# Supplementary Note: Sequence Edits in a Minibinder Modelled Against a PemK/MazF Family Toxin

## Sequences

The target was a type II toxin-antitoxin system toxin of the PemK/MazF family, from Sphingomonas; many toxins of this family cut RNA.

Target sequence: MATRPRYPVITNPGDVLLCEFGPDPRQPGVYPLAGGPISLPPEMTKQRHAVVIATPSSGLAIIAPFSTRAPVPLKAFHVHIPVGSYPFFSRDSWLKGDMLQVVSRDRLDRLFFNGRHQRAALSAADFKAVRAAALGALGLSRLAPHL

Starting binder, a minibinder and the first reference: MSEFKKFLKEKGYSDEEIKEIMKVYSKRKNTEKKKKAVKVLMELLEENKLSAKQVKLVLHILFSAS

Folding the sequences together gives this model.
Amino acid sequence: MATRPRYPVITNPGDVLLCEFGPDPRQPGVYPLAGGPISLPPEMTKQRHAVVIATPSSGLAIIAPFSTRAPVPLKAFHVHIPVGSYPFFSRDSWLKGDMLQVVSRDRLDRLFFNGRHQRAALSAADFKAVRAAALGALGLSRLAPHL
Amino acid sequence: MSEFKKFLKEKGYSDEEIKEIMKVYSKRKNTEKKKKAVKVLMELLEENKLSAKQVKLVLHILFSAS
């Protein structure tokens, strides 16, 4: 084994982290591996920014991913984060509230921005919008006022 | 037994499912905000039953604050 495991990343609700979803299987030479992480389109693939929704246990996080591709059509379960809103988003980004996933915390790492790996978190208002979008994806928009 | 637990029994969730849901439910103090949110959730569950996994996910979303 050539690589030592990193220490677990501290994760709190509202944190934005880099999530490893696994290689894109549509690329030549990428095949599902026994025991390795596998993501299949239209699931998210590659490394993406993700927001922590909740931490159901010490080893798990519930996350939602961001994409830099504007969704077509734009749905209520998307949240647009315009470029310039945060130093850790260098491009317009869209939270995908319909793509919630429980992941091992081992898939998560701190974002690199302003020359170092450091903590990033959404504002309270943006995190509330993210949670409302996730509820909307579940058909539960009536719960959003109670966030 | 809490009103929410009684409701889950009446809706036909299994004992194991209820145990798992109540673990998430109990992570937050029973404030007025939580009571209001859960009352609306119970109304929604009367309209359309969700799986136990979906109920747990909804509670996680509702009770997450940073």

The structures and the binding changes described here were all computed by models; none was measured in an experiment.

## The target site

The site combined a greasy surface with a few polar features. Target helices supplied Phe127, Arg131, Ala134, Leu135, Leu138, Leu140, Arg142, Leu143 and His146, strands supplied Ile53, Ala54 and Ile62, and loops supplied Pro13, Thr55, Pro56, Leu100 and Leu147.

The starting binder covered it mainly with helices 3 and 4. On helix 3, Val40, Leu41 and Leu44 lay against the target's Leu143 region, while Glu43 and Glu47 formed salt bridges with Arg142. On helix 4, Leu57, Val58, His60, Ile61 and Leu62 met the target, and Ser64 followed in the C-terminal loop. The side chains of Lys27 and Lys33 hydrogen-bonded to the target backbone.

## Helix 3, helix 4 and the C-terminal loop

The mutant p.Lys36Gln with p.Glu43Gln, both on helix 3, left predicted binding about level, so the reference stayed. Residue 36 only grazed the target's His146 before and after. Gln43, being uncharged, lost the salt bridge to Arg142. Glu47 still offered that arginine a negative charge, which may be why the loss was tolerated.

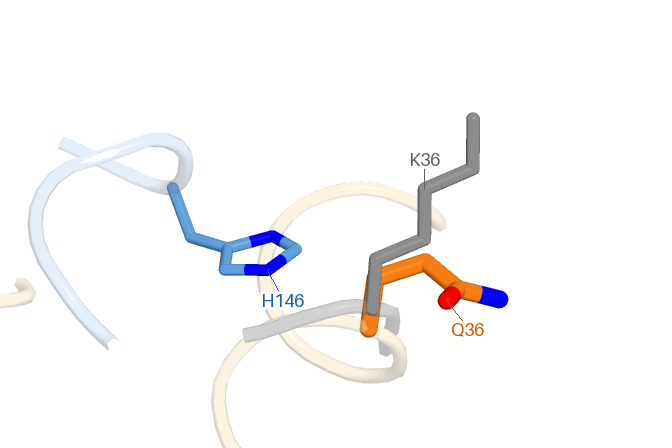
Close-up of p.Lys36Gln beside the target's His146, with the old side chain in gray, the new one in orange and the target in blue. These views use one predicted model apiece and draw its polar contacts as dashes; the discussion ignores those that don't recur across predictions.

With p.His60Val, on helix 4, the modelled interface deteriorated, and the edit was dropped. His60 had lain against Ala54, Pro56 and Ile62 of the target; Val60 kept only Ala54. The neighbouring Ile61 also lost its backbone hydrogen bond to Arg131. The smaller, non-aromatic valine probably covered too little of this surface.

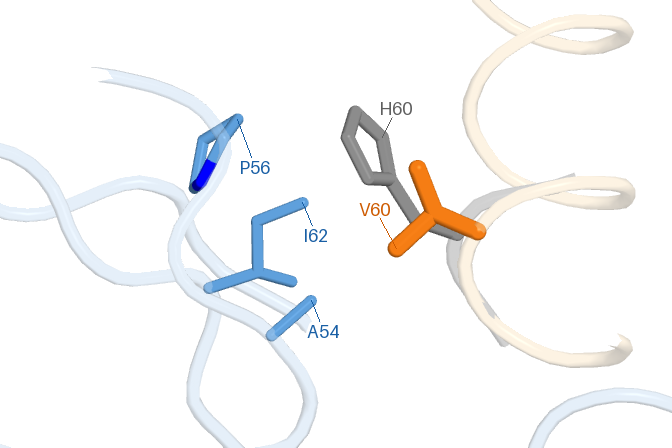
Close-up of p.His60Val, drawn with Ala54, Pro56 and Ile62 of the target.

The mutant p.Leu57Asp, one edit near the start of helix 4, had weaker predicted binding and was not kept. Leu57 had packed against the target's Ile62 and Leu100, whereas Asp57 made only slight contact with Ile62. A charged side chain was likely a poor match for such greasy surroundings.

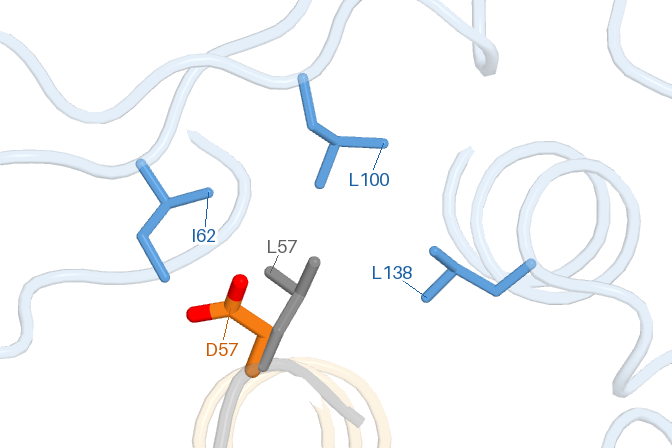
Close-up of p.Leu57Asp, drawn with Ile62, Leu100 and Leu138 of the target.

The mutant p.Lys36Asn with p.Ser64Ala came out about equal to the reference, which was retained. Asn36 still only brushed His146. In the loop, Ser64 had touched Pro13 and Phe127, and its side chain had hydrogen-bonded to the backbone of Ile53. Ala64 gave up that bond and Pro13, but kept Phe127, met Arg131 and bonded to it through its own backbone. These new contacts may have offset the losses.

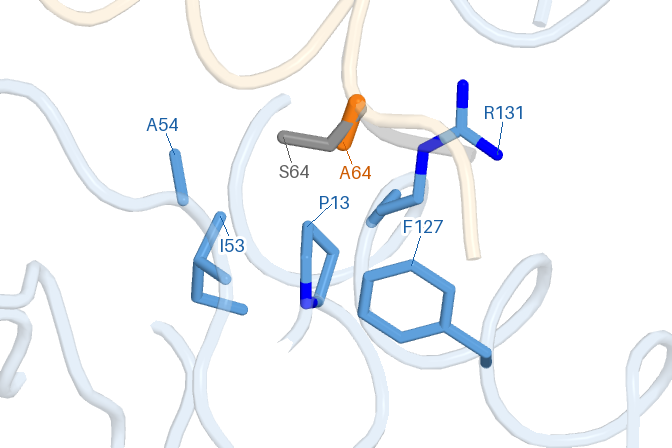
Close-up of p.Ser64Ala, drawn with Pro13, Ile53, Ala54, Phe127 and Arg131 of the target.

## The middle of helix 4 and the turn before helix 3

In the mutant p.Leu45Ile with p.Ile61Leu, the modelled interaction got stronger, and both edits were carried forward in a new reference. Residue 45, on helix 3, had no lasting contact with the target in either form. Residue 61, on helix 4, kept Arg131, Leu135 and its backbone hydrogen bond to Arg131, and as leucine it also reached Ile53 and Ala134. Val58 meanwhile lost Leu140. The wider nonpolar contact of Leu61 plausibly helped, but the edits were not separated, so neither can be credited alone.

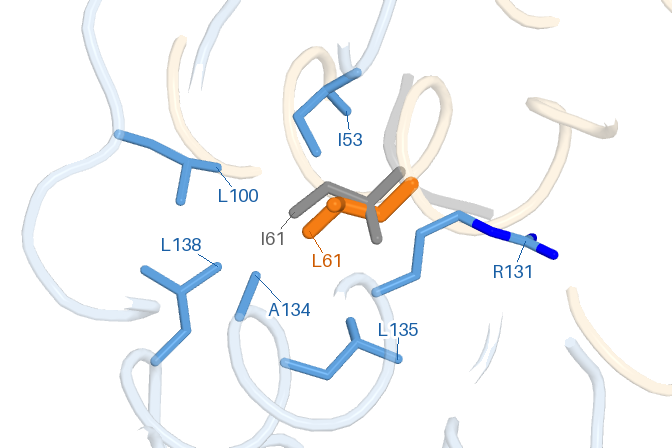
Close-up of p.Ile61Leu, drawn with Ile53, Leu100, Arg131, Ala134, Leu135 and Leu138 of the target.

The mutant p.Glu32Pro, edited early in helix 3, showed no real change in predicted binding, and the reference stood. Neither Glu32 nor Pro32 held a contact with the target, which fits the flat result. Lys36 did settle against His146, without visible benefit.

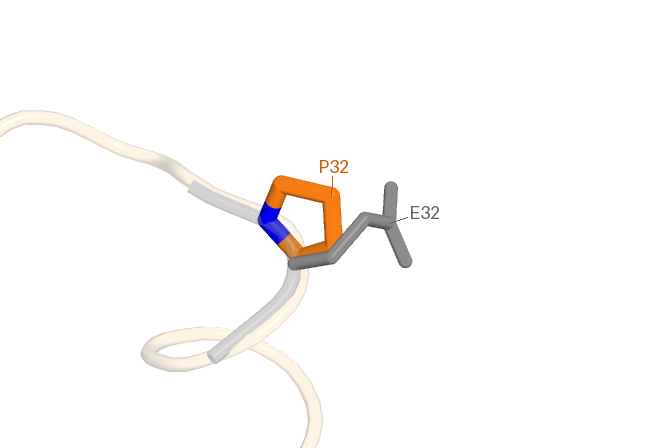
Close-up of p.Glu32Pro, where no target residue was close enough to be drawn.

For p.His60Tyr, predicted binding was again much the same as the reference, which remained in place. Tyr60 rested on Ala54, Pro56 and Ile62, just as His60 had. Both side chains are aromatic, and that shared character may be what this patch accepted.

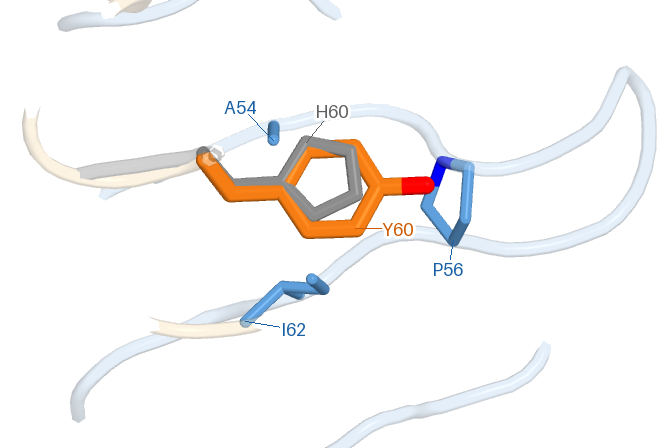
Close-up of p.His60Tyr, drawn with Ala54, Pro56 and Ile62 of the target.

The single edit p.Arg28Tyr, in the loop between helices 2 and 3, improved the modelled interface and gave a new reference. Arg28 had made no stable contact; Tyr28 lightly touched Ala54. Around it, Lys27 gained a side-chain hydrogen bond to the backbone of Thr55 and Ser64 gained Ala54, while Val40 lost Arg142. An aromatic side chain may simply have suited the edge of this nonpolar patch better than a charged one.

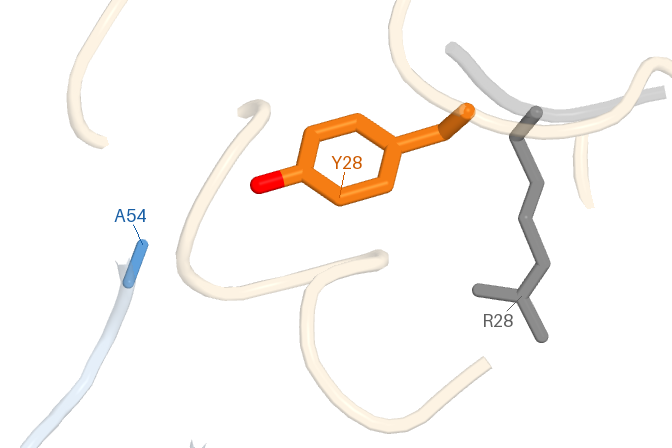
Close-up of p.Arg28Tyr, drawn with Ala54 of the target.

## From the loop to the target's C-terminal end

The mutant p.Tyr28Ser with p.Lys33Arg was predicted to bind more weakly, so Tyr28 and Lys33 were kept. Ser28 no longer touched Ala54, and Lys27 lost its bond to Thr55. On helix 3, Arg33 hydrogen-bonded to the backbone of His146, where Lys33 had used that of Leu147. The loss of the aromatic ring at 28 is a plausible cause, though the paired edit leaves this open.

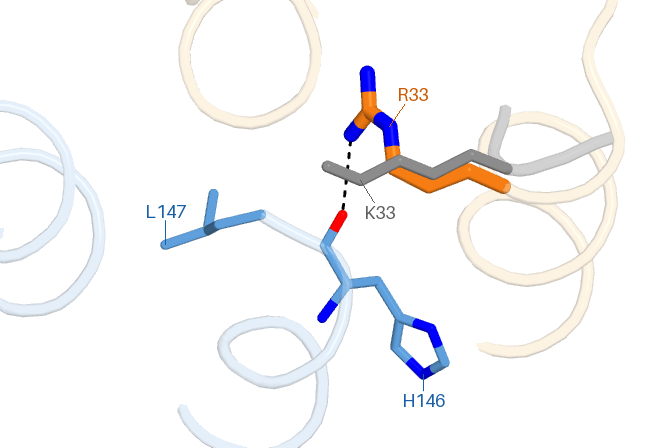
Close-up of p.Lys33Arg, drawn with His146 and Leu147 of the target.

The mutant p.His60Ile with p.Leu62Ala, both on helix 4, suffered a large predicted loss and was discarded. In the reference, His60 covered Ala54, Pro56 and Ile62, and Leu62 packed against Leu143. The model could not place the mutant reliably, so its new contacts cannot be described. Losing an aromatic ring and shrinking a leucine would both be expected to hurt, but their shares are unknown.

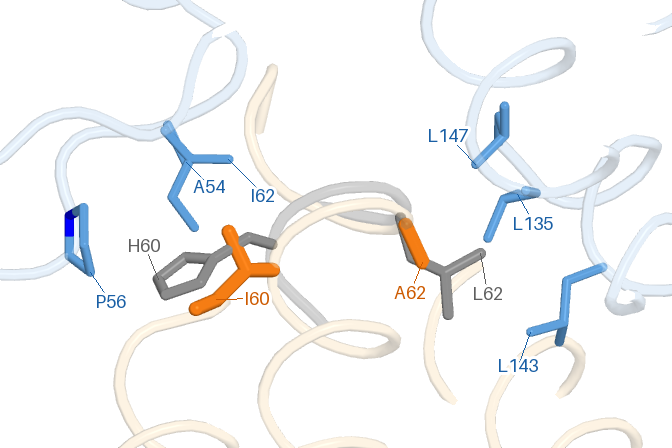
Close-up of p.His60Ile and p.Leu62Ala, drawn with Ala54, Pro56, Ile62, Leu135, Leu143 and Leu147 of the target.

With p.Lys33His, the modelled interaction neither gained nor lost appreciably, and the reference was unchanged. His33 exchanged the bond to the backbone of Leu147 for one to that of His146, and also lay against His146, as did Leu62. One polar contact seems to have stood in for another.

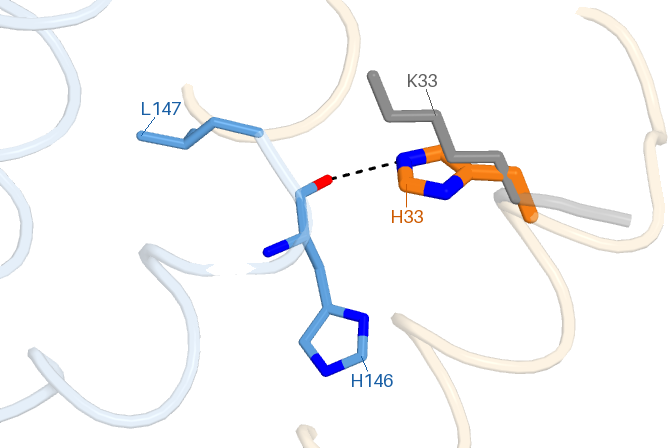
Close-up of p.Lys33His, drawn with His146 and Leu147 of the target.

The mutant p.Glu43Asp with p.His60Ile had a poorer modelled interface and was rejected. Asp43, shorter than glutamate, lost the salt bridge to Arg142. Ile60 only skimmed Ile53, Ala54 and Ile62, and Lys27 again lost Thr55. Since the bridge from residue 43 had been lost earlier without cost, the missing aromatic ring at 60 is the likelier cause, though this was not isolated.

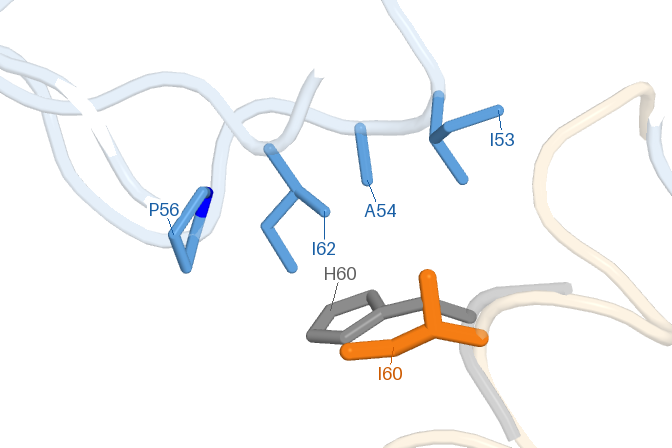
Close-up of p.His60Ile, drawn with Ile53, Ala54, Pro56 and Ile62 of the target.

The mutant p.Lys33Val with p.Leu44Phe, both on helix 3, was predicted to bind far more weakly; the reference survived. Val33 made only a glancing contact with His146 and could not replace the lysine's hydrogen bond. Leu44 had packed against Leu140, Arg142 and Leu143, but Phe44 kept only Leu140. The bulkier ring may have fitted badly, although the effects of the two edits were not separated.

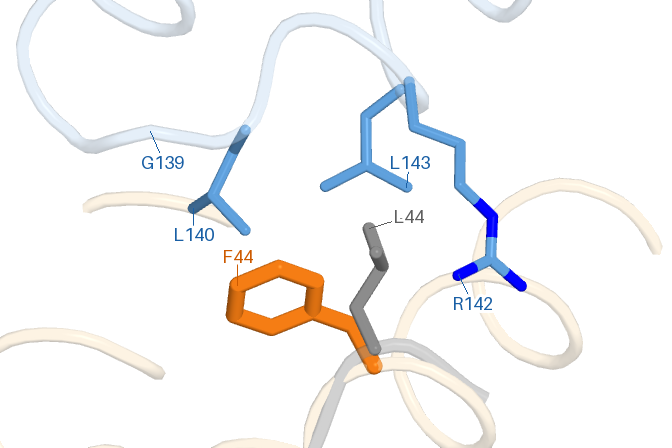
Close-up of p.Leu44Phe, drawn with Gly139, Leu140, Arg142 and Leu143 of the target.

## Helix 4 and its neighbours

The lone edit p.Leu61Ala caused a severe deterioration of the modelled interface, and Leu61 was retained. Ala61 kept the backbone hydrogen bond to Arg131 and its contact with Leu135, but lost the packing on Ile53, Arg131 and Ala134. New contacts by Lys33, Leu50 and Val58 did not compensate. The small alanine probably left much of the nonpolar surface uncovered.

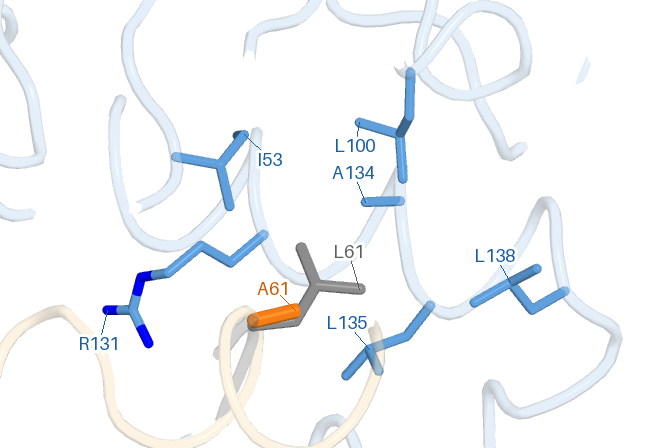
Close-up of p.Leu61Ala, drawn with Ile53, Leu100, Arg131, Ala134, Leu135 and Leu138 of the target.

The mutant p.Lys33Ala held predicted binding roughly steady, and the reference was not replaced. Ala33 had no stable target contact, so the hydrogen bond to the backbone of Leu147 was gone. That bond, at the exposed end of the target chain, apparently contributed little.

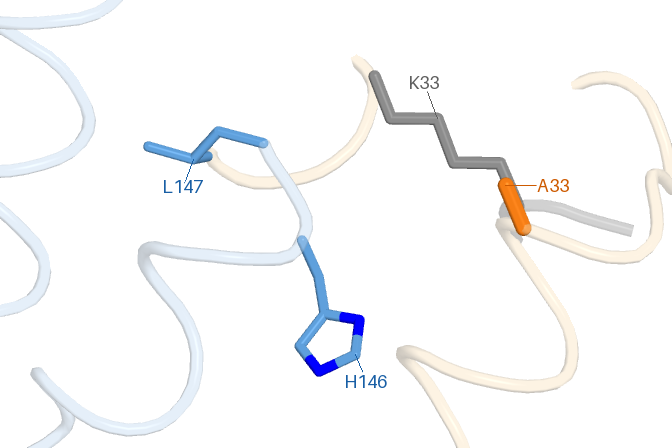
Close-up of p.Lys33Ala, drawn with His146 and Leu147 of the target.

The mutant p.Val58Met with p.Ser64Val fell far below the reference in predicted binding and was abandoned. Val58 had packed on Leu135; Ser64 had touched Pro13 and Ala54 and hydrogen-bonded to the backbone of Ile53. No trustworthy arrangement was modelled for the mutant, so the contacts do not explain the loss or show which edit caused it.

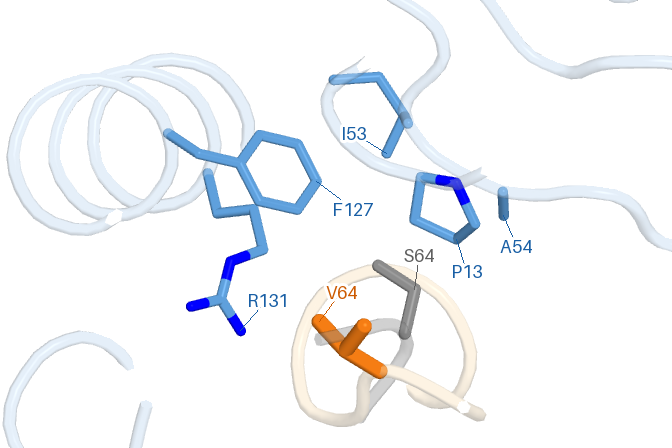
Close-up of p.Ser64Val, drawn with Pro13, Ile53, Ala54, Phe127 and Arg131 of the target.

For p.Leu62Ile, near the end of helix 4, the modelled interaction became weaker, and Leu62 stayed. Ile62 still packed on Leu143, but Val58 lost Leu135 and Ser64 lost Ala54. Leucine and isoleucine are equally greasy, so the difference in shape may have disturbed the neighbours.

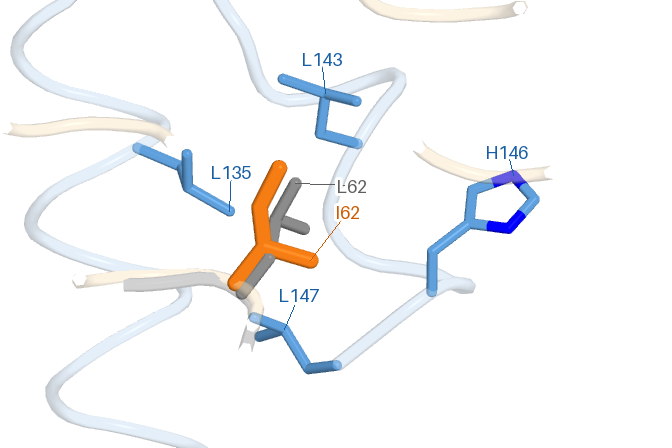
Close-up of p.Leu62Ile, drawn with Leu135, Leu143, His146 and Leu147 of the target.

The final reference therefore carried p.Arg28Tyr, p.Leu45Ile and p.Ile61Leu, and its predicted binding was far stronger than that of the starting binder.

Final binder: MSEFKKFLKEKGYSDEEIKEIMKVYSKYKNTEKKKKAVKVLMELIEENKLSAKQVKLVLHLLFSAS

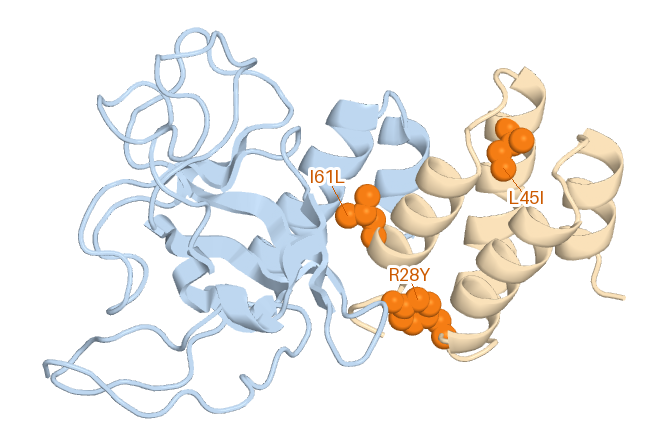
The whole final complex, with the target in pale blue, the binder in pale orange and the side chains that differ from the start as orange spheres.

## What this target wanted from a binder

The predictions favored a greasy helix 4. Position 61 wanted a large nonpolar side chain: leucine was in the best design, and alanine alone was very costly. Position 57 favored leucine over a charged residue, and position 62 favored leucine even over isoleucine. Position 60 favored an aromatic ring, histidine or tyrosine; valine was worse, and isoleucine appeared only in weaker double mutants.

Tyrosine at position 28 helped by itself, while serine there came with a loss shared with another edit. Leucine at 44 and valine at 58 were best left alone, though their replacements were tested only in pairs.

Polar contacts at the rim were more forgiving. Position 33 tolerated histidine or alanine, and position 43 tolerated glutamine when Glu47 remained. Serine at 64 could become alanine, while valine there was tried only in a failed pair. Lys27, Val40, Leu41 and Glu47 also touched the target but were never varied, so their importance remained untested.

The predictions thus advised against charge near Ile62 and Leu100, against shrinking the side chain at 61, and against aliphatic replacements at 60.